# Stepwise replacements in a nanobody against a Tctex-type dynein light chain

The target is the dynein light chain tctex-type 1 protein from Tetrahymena thermophila.

Target sequence: MGDTDKEYISEEVQKAIDDSVKQVFGIKDDSSQVTITYNKDKVNLWTQQIIDYTIRGLNKLGKHFKYCVTAILQQTNHAGISVQITAYQDTNTDGSLIQCYEINDIYAIVSVFAMAV

Starting nanobody, numbered sequentially along the chain: QVQLQESGGGLVQAGGSLRLSCAASEHIFGIRSVGWFRQAPGKEREFVAAILKFINKTYYADSVKGRFTISRDNAKRTQYLQMSSLKPEDTAVYYCAARRRLGLSFSEERVDYWGQGTQVTVSS

Here is the predicted structure of the unmutated complex.
Amino acid sequence: MGDTDKEYISEEVQKAIDDSVKQVFGIKDDSSQVTITYNKDKVNLWTQQIIDYTIRGLNKLGKHFKYCVTAILQQTNHAGISVQITAYQDTNTDGSLIQCYEINDIYAIVSVFAMAV
Amino acid sequence: QVQLQESGGGLVQAGGSLRLSCAASEHIFGIRSVGWFRQAPGKEREFVAAILKFINKTYYADSVKGRFTISRDNAKRTQYLQMSSLKPEDTAVYYCAARRRLGLSFSEERVDYWGQGTQVTVSS
């Protein structure tokens, strides 16, 4: 096993989340034209898909981590929201990331915590 | 506490070049949308350029397209504005800007962090 198999690299996690959100919402690179909007009948499915695609993308990295992935989808409004993540961890090997997306009237908050094993 | 600091402004002759830099003081979770605005005396602040990393898109205002280039060094958490073929109309205070939310556009009302500004003066 190489030393990099246990290295937390935030850019890889960012890309896994970005790719998942783009796939679920049908967003193409170099495009600002997206018609998807908040839909109460679909948000549970979209939330599950974002989590599933994110975990699959992280697992394809082939690194020795256990991952915890959460997602929150909210219709945008004037109310604020604060989301934080922490754990009793080894800060030399473990990492975490929260990414917030605003896509039309959908506010998506996706978090990943990666623990080296 | 995020702080943005511009540098590289100054006085330059028309037709000249200048490179602005903007550094963040600390790590910024989720910030991958960065940009520049400018404000000339007596005018409203206007958009210049932005990078939207979420969709790999770079925007420029029509008035600077082809003359200015925005870039970012993620390892150094520094963004740059390379300005070429400068005109007296480019004279302004230039502001570095960043958004915490990843989105499909970059507008002034959605900016979360502003720099203090750096003066660029282009003499004729």

Every structure and outcome here is a computed prediction, not a laboratory measurement.

## Step 1: K to L at position 57

Replacing K with L at position 57, in the binder's CDR2, makes predicted affinity fall sharply. K57 rests against D30 in an acidic loop of the target, whereas the variant has no reliable placement. Leucine offers aspartate no complementary charge, which may explain the loss.

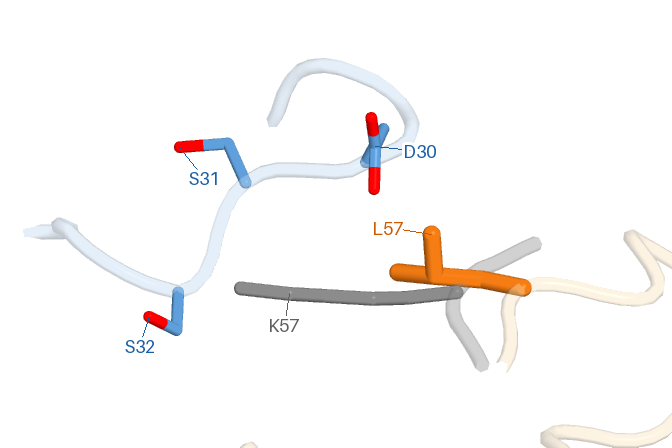
K to L at binder position 57, overlaid on the parent's pose near target D30, S31 and S32, with the old side chain gray, the new one orange and target residues blue. Throughout, dashed lines are the polar contacts of just the one model drawn; the description keeps to bonds found in a majority of the models.

## Step 2: I to S at position 55

I to S at position 55, also in CDR2, is predicted to be very harmful. The backbone of I55 hydrogen-bonds to that of target D30, but with serine the complex becomes uncertain. Serine has the same backbone groups, so isoleucine's branched side chain may be what holds them in position.

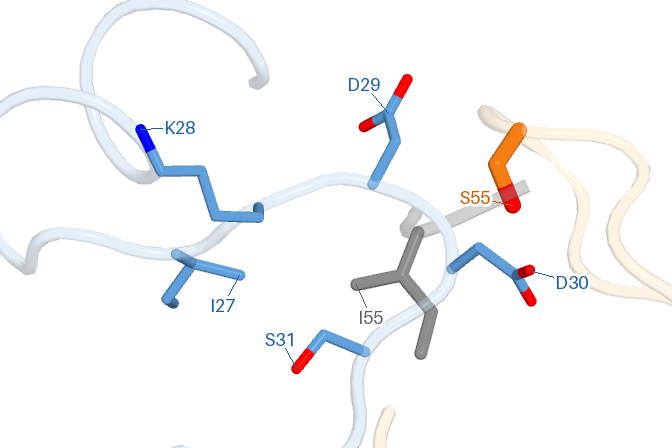
I to S at binder position 55, overlaid on the parent's pose beside target residues I27 to S31.

## Step 3: R to N at position 32

In CDR1, R to N at position 32 leaves predicted affinity about level. R32 lies against target Q14, forms a salt bridge with D18 and hydrogen-bonds to Q99. The shorter, neutral asparagine makes no consistent contact, so those interactions appear dispensable. With nothing gained, the parent sequence keeps R32.

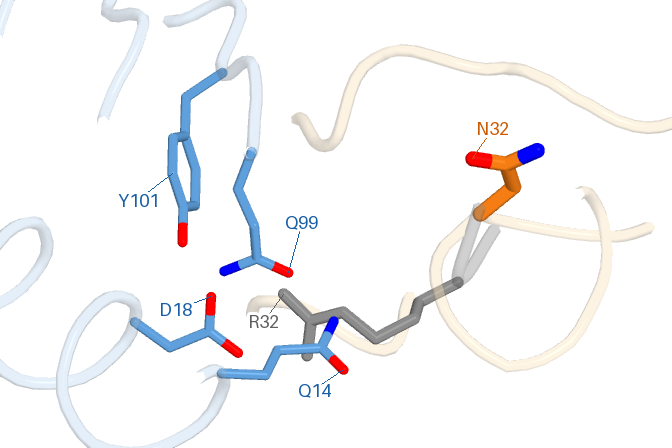
R to N at binder position 32, with target Q14, D18, Q99 and Y101.

## Step 4: R to K at position 100

R to K at position 100, in CDR3, is predicted to be harmless but no improvement. Both residues are long and positive, and both only graze target C100, so little changes at the interface. The arginine stays.

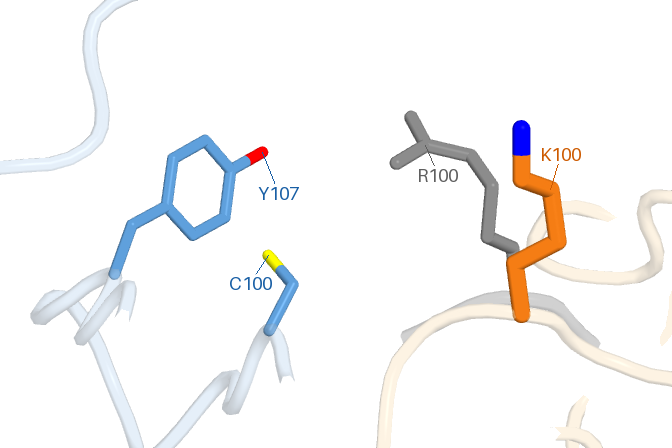
R to K at binder position 100, near target C100 and Y107.

## Step 5: K to D at position 57

With K to D at position 57, the nanobody is a far poorer predicted binder. The lysine's contact with target D30 gives way to an uncertain pose. Aspartate would bring negative charge to an already acidic loop, but neutral leucine also fares badly, so losing the lysine may be the main cost.

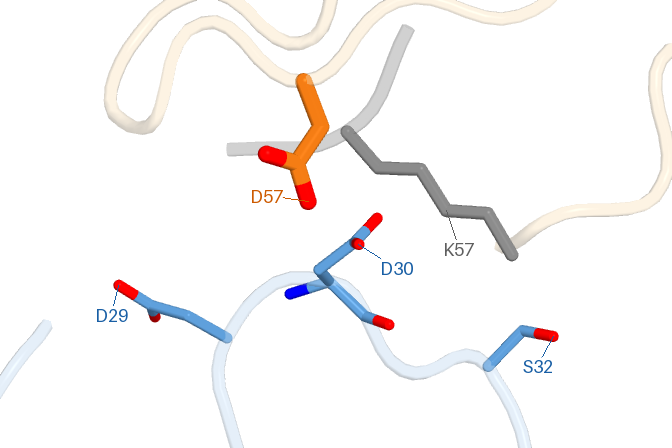
K to D at binder position 57, overlaid on the parent's pose near target D29, D30 and S32.

## Step 6: N to T at position 56

The variant with N to T at position 56 underperforms badly in silico. In CDR2, N56 sits against target D29 and hydrogen-bonds to it, while the threonine version has no dependable pose. Threonine is polar too, but its shorter reach and branched shape probably cannot reproduce the amide's geometry.

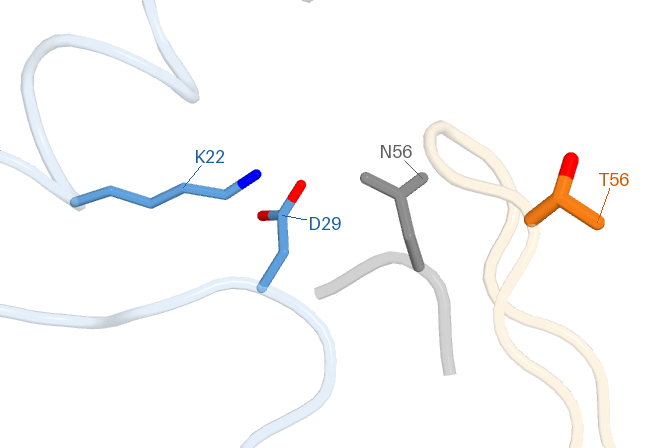
N to T at binder position 56, overlaid on the parent's pose with target K22 and D29.

## Step 7: L to N at position 104

L to N at position 104, in CDR3, causes a steep fall in predicted affinity. L104 leans on V34 in a target loop, and with asparagine the model cannot settle on a complex. The two side chains are similar in size, which suggests that leucine's hydrophobic character matters.

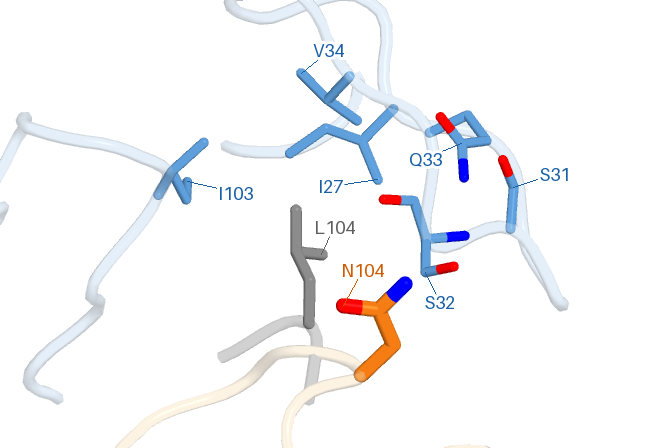
L to N at binder position 104, overlaid on the parent's pose near target I27, S32, V34 and I103.

## Step 8: L to V at position 102

L to V at position 102, in CDR3, is predicted to be helpful, and this variant becomes the parent sequence. L102 lies against Q99 and Y101 on a target strand, with backbone hydrogen bonds to C100 and E102. Valine keeps those bonds and the Y101 contact, though its contact with Q99 drops away here.

Elsewhere, binder F29 picks up a contact with target L97, while binder F54 loses touch with V21 and I103. These shifts do not clearly explain the gain. Valine favors an extended backbone, so it may steady CDR3 alongside the target strand.

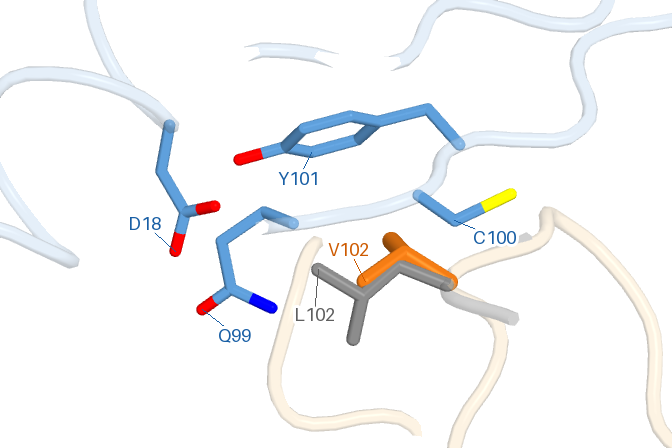
L to V at binder position 102, with target D18, Q99, C100 and Y101.

## Step 9: L to N at position 104

Repeated in the parent sequence carrying V102, L to N at position 104 is again predicted to be very harmful. L104 now touches target I103 as well as V34, and the asparagine variant again lacks a credible pose. A polar amide seems poorly suited to these nonpolar neighbors.

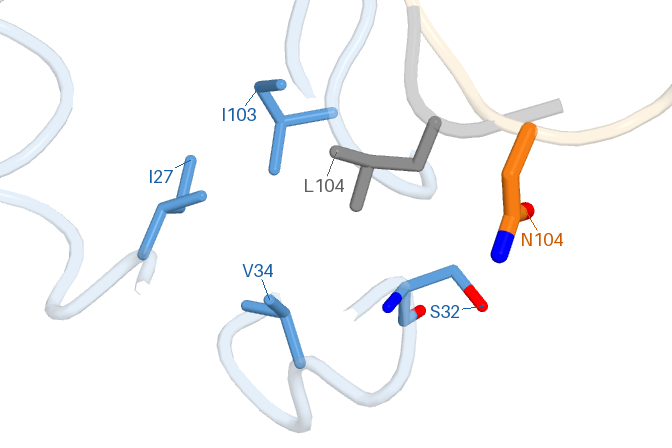
L to N at binder position 104, overlaid on the parent's pose near target I27, S32, V34 and I103.

## Step 10: I to H at position 55

I to H at position 55 yields a much poorer predicted binder. In this parent sequence, I55 touches target S32 in addition to its backbone bond with D30. Histidine leaves the complex unresolved, perhaps because a flat, polar ring cannot fit the loop as isoleucine does.

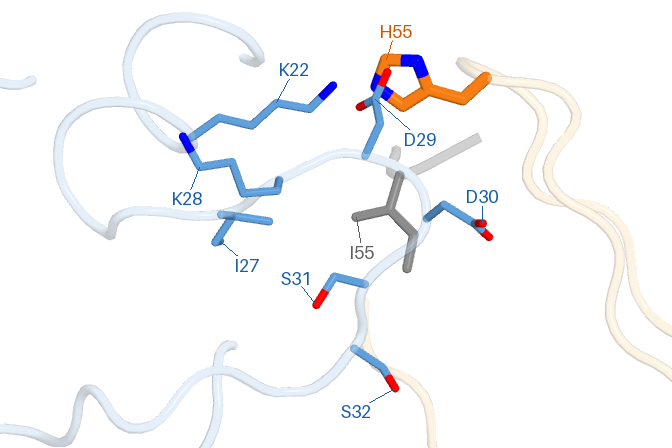
I to H at binder position 55, overlaid on the parent's pose with target K22 and I27 to S32.

## Step 11: F to K at position 54

Predicted affinity falls heavily with F to K at position 54, in CDR2. F54 nestles among target D18 and K22 on a helix, I27 in a loop and Y101 on a strand, and makes a backbone hydrogen bond with K22. No trustworthy pose emerges for lysine. Although it could in principle pair with D18, it probably cannot replace the ring's broad nonpolar surface.

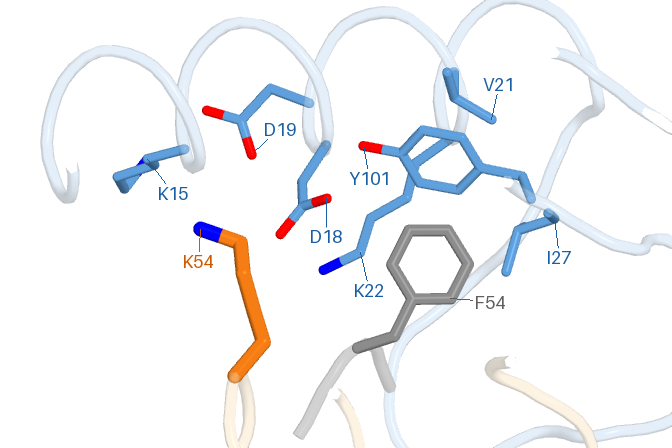
F to K at binder position 54, overlaid on the parent's pose near target D18, V21, K22, I27 and Y101.

## Step 12: I to M at position 55

Changing I to M at position 55 makes the design underperform by a wide margin in silico. The isoleucine's contacts with target D30 and S32 give way to an uncertain placement. Methionine is also hydrophobic, but flexible and unbranched, so this position seems to require a particular shape.

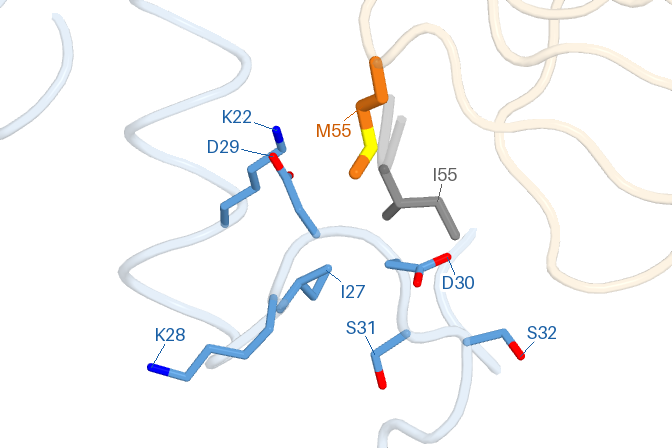
I to M at binder position 55, overlaid on the parent's pose with target K22 and I27 to S32.

## Step 13: L to A at position 104

L to A at position 104 is predicted to do great harm. Leucine reaches target V34 and I103, whereas the alanine variant cannot be placed with confidence. Taken with the asparagine results, this suggests that the site needs both nonpolar character and enough bulk.

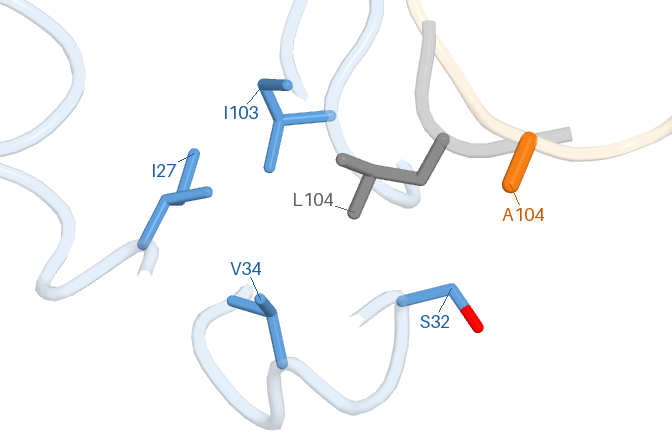
L to A at binder position 104, overlaid on the parent's pose near target I27, S32, V34 and I103.

## Step 14: R to I at position 101

With R to I at position 101, in CDR3, predicted affinity rises, and the replacement joins V102 in the parent sequence. R101 lies against target C100, E102 and Y107, forming a salt bridge with E102 and a hydrogen bond with Y107. Isoleucine gives up the polar bonds and the E102 contact, keeps touching C100 and Y107, and adds Y101.

A compact hydrophobic side chain may suit this cysteine and tyrosine surface better than a flexible, charged one. Binder R110 still pairs with target E102, which may make the lost salt bridge affordable.

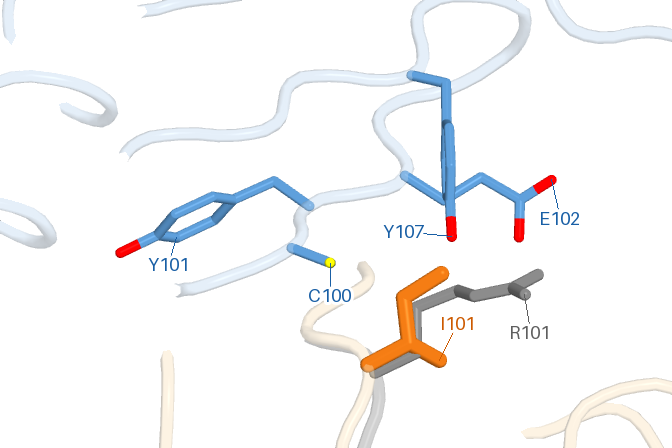
R to I at binder position 101, with target C100, Y101, E102 and Y107.

## Step 15: I to K at position 55

I to K at position 55 lowers predicted affinity drastically. The parent sequence has the backbone bond from I55 to target D30, while the variant has no convincing pose. A positive charge near the acidic loop evidently does not compensate for isoleucine, consistent with a need for its branched shape.

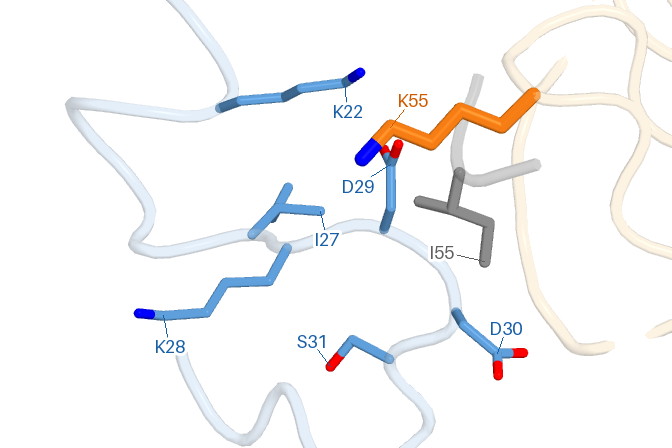
I to K at binder position 55, overlaid on the parent's pose with target K22 and I27 to D30.

## What the target wants from a binder

The best design carries L to V at position 102 and R to I at position 101. It far outperforms the starting nanobody in silico, although confidence in its modelled interface is only moderate.

Final sequence: QVQLQESGGGLVQAGGSLRLSCAASEHIFGIRSVGWFRQAPGKEREFVAAILKFINKTYYADSVKGRFTISRDNAKRTQYLQMSSLKPEDTAVYYCAARRIVGLSFSEERVDYWGQGTQVTVSS

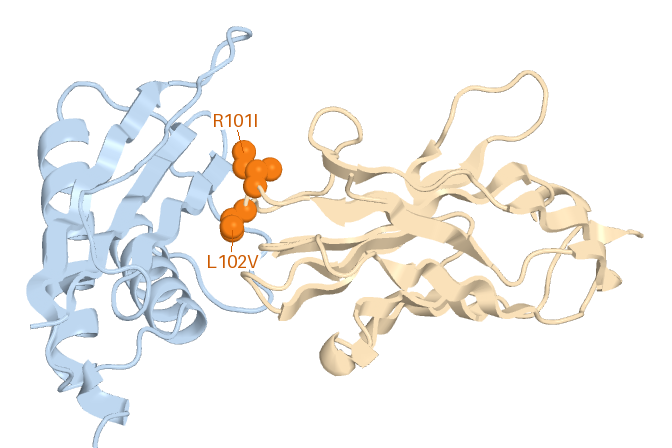
The final complex, with the target pale blue, the binder pale orange and the side chains that differ from the start as orange spheres.

In CDR2, the predictions favor keeping the aromatic F54 against target D18, K22, I27 and Y101. Along the target's acidic loop, they favor branched I55 with its backbone bonded to D30, the N56 amide at D29 and positive K57 beside D30. Every replacement tried in this stretch is predicted to be very harmful, even the mild-looking ones.

In CDR3, they favor branched hydrophobic residues along the target strand: I101 against C100, Y101 and Y107, and V102 with its backbone bonded to C100 and E102. Binder position 104 appears to need a sizeable nonpolar side chain against target V34 and I103, so small or polar residues are best avoided there.

Binder positions 32 and 100 tolerate the replacements tried, while R110 is untested. The salt bridges from binder positions 32 and 101 both prove expendable in these predictions, which favor preserving the fit of CDR2 and the hydrophobic contacts of CDR3 over keeping every charge pair.